Researcher: The site on this HEAT repeat domain-containing protein from Cyanophyceae is mostly helical and crowded with carboxylates, with arginines and a few hydrophobic side chains among them. How does a binder settle against so many charges when pulling water away from them is costly? The starting design is a minibinder of 80 residues.

Target sequence: MTETKYYQQDTDLWHQLIDREKAYLEIRQNFLNSCQSKVELIRKALQNPTERGAALQILNYLTLEERQSLFDELIKLASVGHSDIELVHSAILSFDKIWLLDNIENHAESLLKKGTDEEYRRLLELYIQIDDGLTQRLVMKALQQKDPEIQEAGEDFENYLKTKRENLM

Starting binder: MRRRRGREMTDVEYLRLLRVFRKFARKRGIGHEEDDAFFRSAVRRLFAEYLRFGGTMDEYAASLSDEDVAELFREWRRRR

Modeller: We can compare each mutant with the incumbent, the best design so far. All the structures and outcomes are computed, and none has been confirmed by experiment.

Researcher: Binder Arg26, in helix 1, forms a salt bridge with target Glu152. What does R26K do?

Modeller: Predicted binding is essentially unchanged, so the starting design remains the incumbent. Lys26 pairs with target Glu149 and Glu152, which suggests that either positive side chain suits this acidic patch.

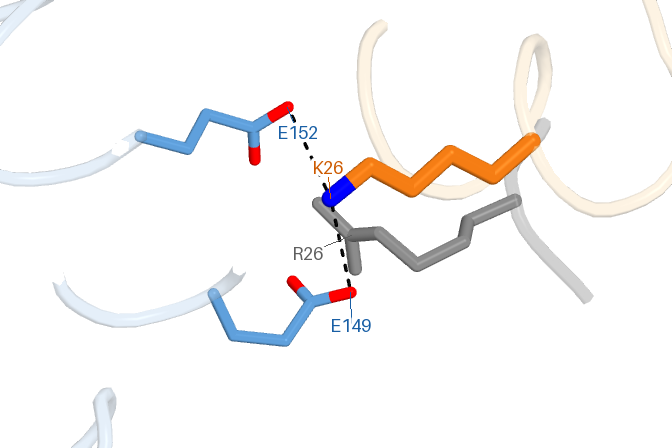
R26K beside target Glu149 and Glu152, with the old side chain gray, the new one orange and target residues blue. Throughout, dashed lines are the polar contacts of just the one model drawn; the description keeps to bonds found in a majority of the models.

Researcher: Binder Arg28, on the same helix, has no consistent contact with the target. What about R28H?

Modeller: It ranks about level and is not kept. Histidine finds no lasting partner either.

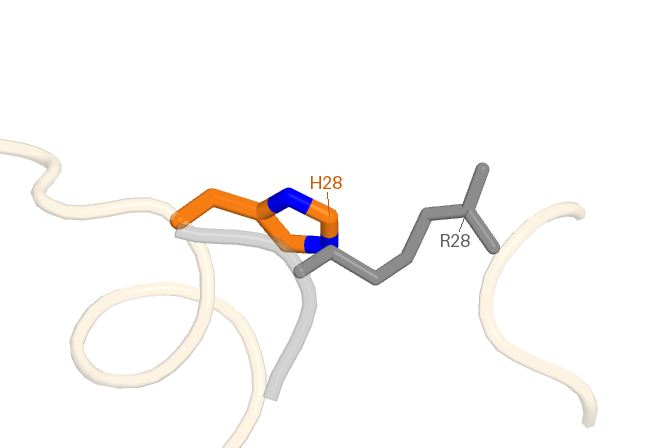
R28H, with no target residue near enough to draw.

Researcher: Binder Leu15, in helix 1, rests against target Asp156, Phe157 and Tyr160. How does L15G fare?

Modeller: Predicted binding is much weaker, and the binder can no longer be placed reliably. Glycine probably removes hydrophobic contact with the aromatic rings, and it may also loosen the helix.

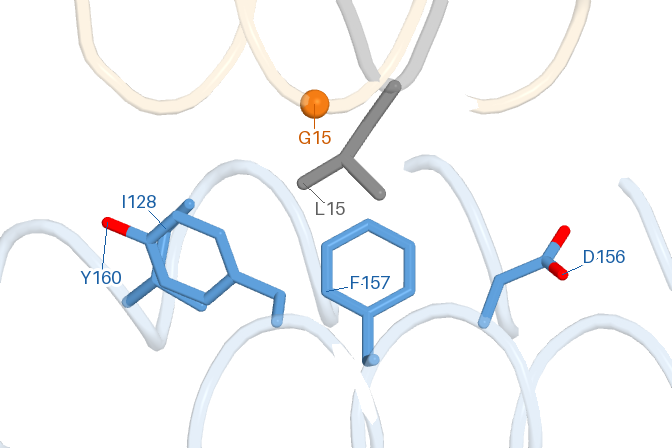
L15G with target Ile128, Asp156, Phe157 and Tyr160.

Researcher: E59D shortens an acidic side chain in binder helix 3 that has no regular partner on the target. Does it matter?

Modeller: The substitution is predicted to be harmless, but offers no reason to keep it. Asp59 retains the charge and likewise stays unengaged.

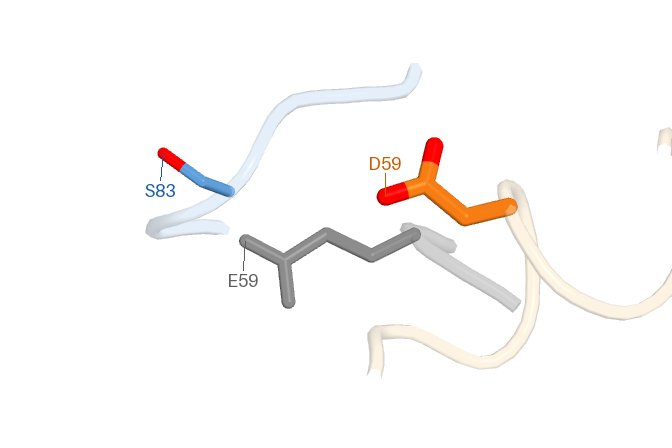
E59D with target Ser83.

Researcher: And A37S, in helix 2, where binder Ala37 makes no persistent target contact?

Modeller: The prediction hardly moves, and the incumbent stands. The added hydroxyl picks up no stable interaction with the target.

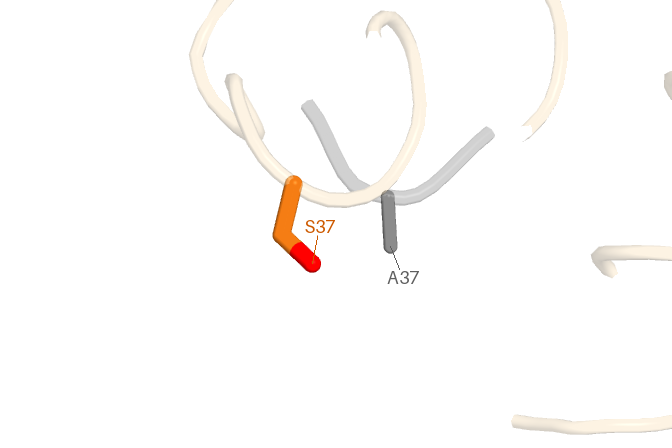
A37S, with no target residue within drawing range.

Researcher: Binder Arg22, in helix 1, lies against target Glu152 and Asp156 and forms salt bridges with them, while sitting near the like charge of target Arg121. What happens with R22Y?

Modeller: The mutant roughly ties with the incumbent and is not carried forward. The binder shifts, with Tyr22 leaning on target Asp156. That aspartate gains a salt bridge from binder Arg26 and loses touch with binder Leu18. The new pairing and relief from repulsion may offset the lost bridges.

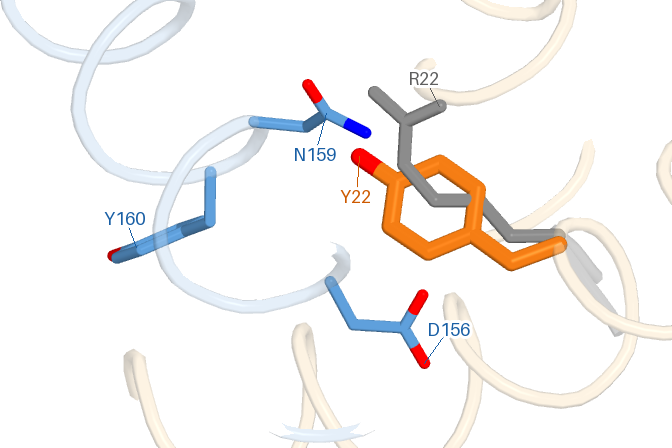
R22Y with target Asp156, Asn159 and Tyr160, the old binder laid onto the new pose.

Researcher: Back at binder Leu15, against target Asp156, Phe157 and Tyr160, what does L15W do?

Modeller: It comes out far behind in the prediction, with no dependable pose to inspect. Tryptophan may be too bulky. Taken with glycine, it suggests that this spot needs a hydrophobic side chain of about leucine's size.

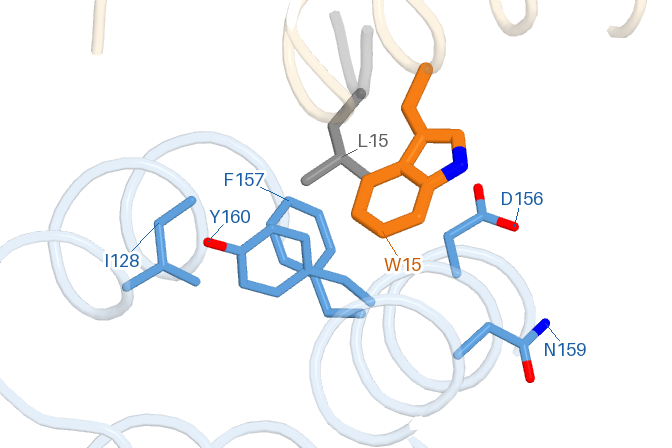
L15W with target Ile128, Asp156, Phe157, Asn159 and Tyr160.

Researcher: Binder Arg16, in helix 1, forms salt bridges with target Glu86 and Glu125 and lies along the latter, close to target Arg122. How does R16L compare?

Modeller: Predicted binding is reduced, and the binder's placement becomes uncertain. Leucine cannot pair with the glutamates, which likely costs more than escaping the neighbouring positive charge saves.

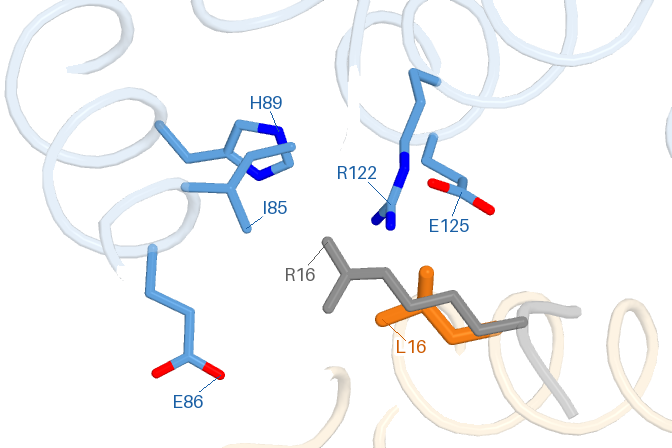
R16L with target Ile85, Glu86, His89, Arg122 and Glu125.

Researcher: What if R16Y replaces that same glutamate-pairing arginine with a ring and a hydroxyl?

Modeller: This mutant also ranks lower, so Arg16 stays. No trustworthy pose emerges. Tyrosine can donate a hydrogen bond but is neutral like leucine, so the missing charge is a plausible explanation for both.

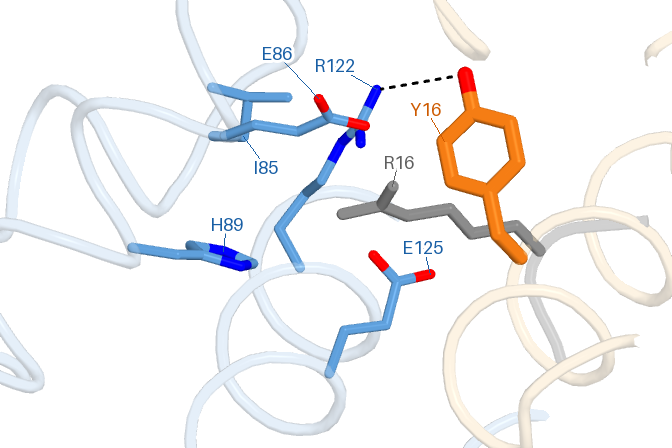
R16Y with target Ile85, Glu86, His89, Arg122 and Glu125.

Researcher: Binder Asp58, in helix 3, makes a salt bridge with target Arg122. What follows from D58H?

Modeller: Predicted binding stays about the same, and the incumbent is retained. His58 has no settled target contact, and binder Arg22 no longer nestles against target Asp156. The Asp58 bridge seems to contribute little.

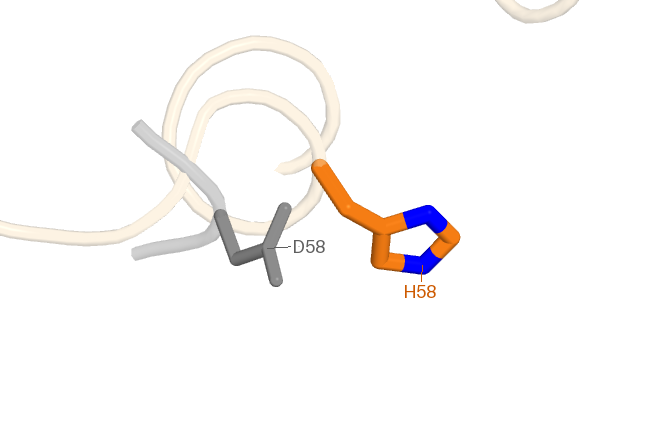
D58H, with the old binder laid onto the new pose and no target residue close enough to draw.

Researcher: Binder Asp36, in helix 2, has no sustained contact with the target. What about D36Y?

Modeller: Predicted binding is greatly improved, and this mutant becomes the incumbent. Tyr36 lies against target Asp156 and Asn159, and hydrogen bonds to Asp156 and to the backbone of Glu155 and Asp156. Meanwhile, binder Arg22 stops packing against target Asp156, and binder Asp58 loses its bridge to target Arg122. Tyrosine probably helps by replacing a negative charge near an acidic helix with a side chain that can reach and bond to it.

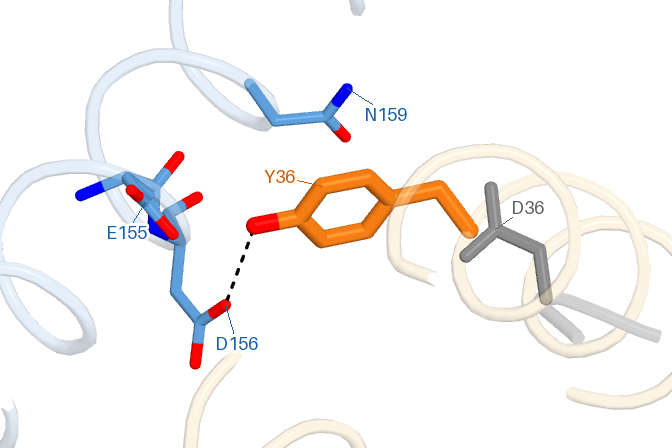
D36Y with target Glu155, Asp156 and Asn159.

Researcher: With Tyr36 in place, its helix 2 neighbour Asp35 lacks a steady partner on the target. What does D35L do?

Modeller: Predicted binding is much stronger again, making D35L/D36Y the incumbent. Leu35 only grazes target Asp156. Binder Arg19 gains a salt bridge to target Glu118 but approaches target Arg122, while binder Arg22 nears target Arg121 and loses its bridge to target Glu152. These mixed changes do not explain so large a gain. Removing another carboxylate near the acidic surface may help, as may leucine's greater preference for a helix.

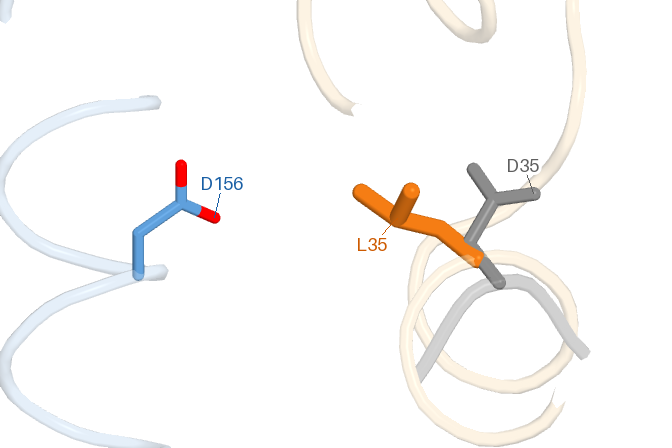
D35L with target Asp156.

Researcher: In this incumbent, binder Leu18 in helix 1 sits against target Asp156. How does L18H fare?

Modeller: It ranks far lower. His18 still touches Asp156, binder Arg22 now packs there too, and binder His32 meets target Asn159 and hydrogen bonds to it. However, the salt bridges from binder Arg22 to target Glu155 and from binder Arg26 to target Glu149 disappear, as does the bond from binder Tyr36 to the Glu155 backbone. The ring may disturb the fit of the surrounding side chains.

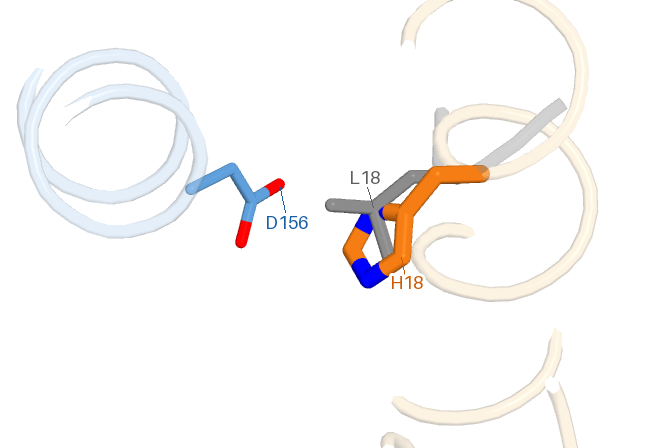
L18H with target Asp156.

Researcher: And L18Y, at that same leucine beside target Asp156?

Modeller: It is predicted to be very harmful, so Leu18 stays. Tyr18 keeps the contact, and binder Arg22 regains its bridge to target Glu152 and moves clear of target Arg121. But binder Arg26 no longer rests on target Glu149, and binder Tyr36 again loses its bond to the target Glu155 backbone. That shared loss suggests that a ring at position 18 interferes with how Tyr36 sits.

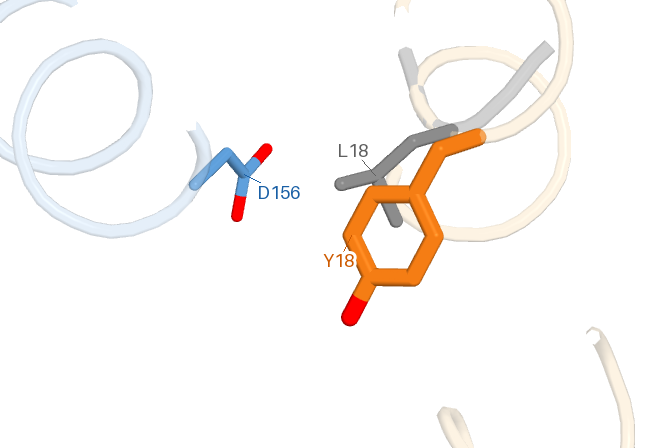
L18Y with target Asp156.

Researcher: Binder Tyr36 hydrogen bonds to target Glu155 and Asp156 and lies against Asp156 and Asn159. What does Y36L do?

Modeller: It comes out behind in the prediction, and tyrosine is retained. Leu36 touches only target Asn159, to which binder Arg40 gains a hydrogen bond. Since leucine also lacks a charge, tyrosine's advantage over it probably comes from its reach and its hydroxyl.

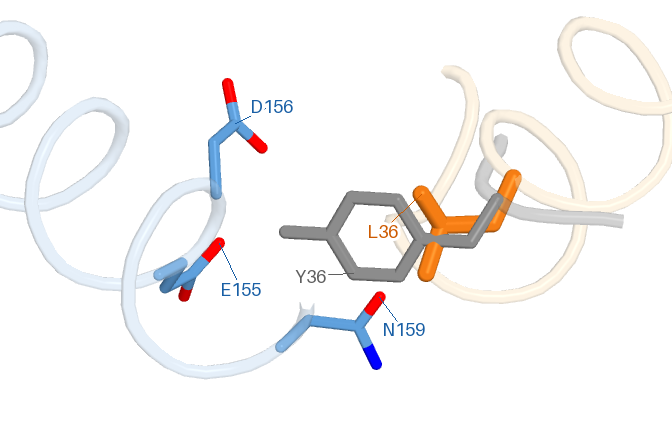
Y36L with target Glu155, Asp156 and Asn159.

Researcher: Which design ranks highest overall?

Modeller: The D35L/D36Y mutant, whose interface is confidently modelled and whose predicted binding is far stronger than the starting design's.

Its sequence: MRRRRGREMTDVEYLRLLRVFRKFARKRGIGHEELYAFFRSAVRRLFAEYLRFGGTMDEYAASLSDEDVAELFREWRRRR

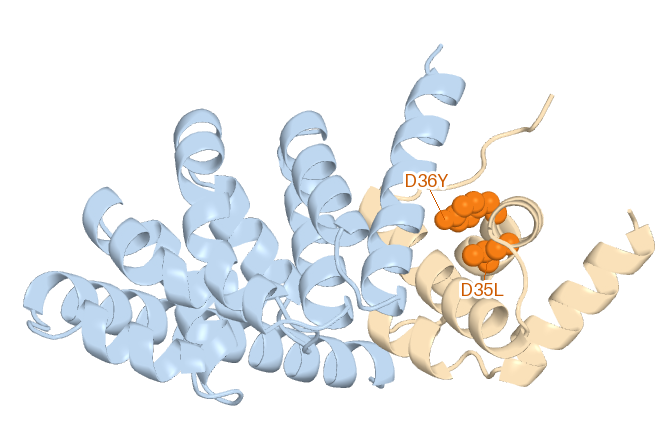
The whole final complex, with the target pale blue, the binder pale orange and the D35L/D36Y side chains as orange spheres.

Researcher: So what does this target want from a binder?

Modeller: The predictions favor an interface carried by helix 1 and supported by helix 2. On helix 1, they prefer a medium-sized aliphatic side chain, leucine, at position 15 against target Phe157 and Tyr160 and at position 18 against target Asp156. They favor arginine at 16, facing target Glu86 and Glu125, and accept arginine or lysine at 26. Binder Asp11, Val12, Tyr14 and Arg19 also make contact, though no mutant tests them, while positions 22 and 58 tolerate the substitutions tried in the starting design.

On helix 2, the predictions favor tyrosine at 36, bonding to the target backbone, and leucine at 35. They argue against aspartate at either position, glycine or tryptophan at 15, neutral replacements at 16, and histidine or tyrosine at 18.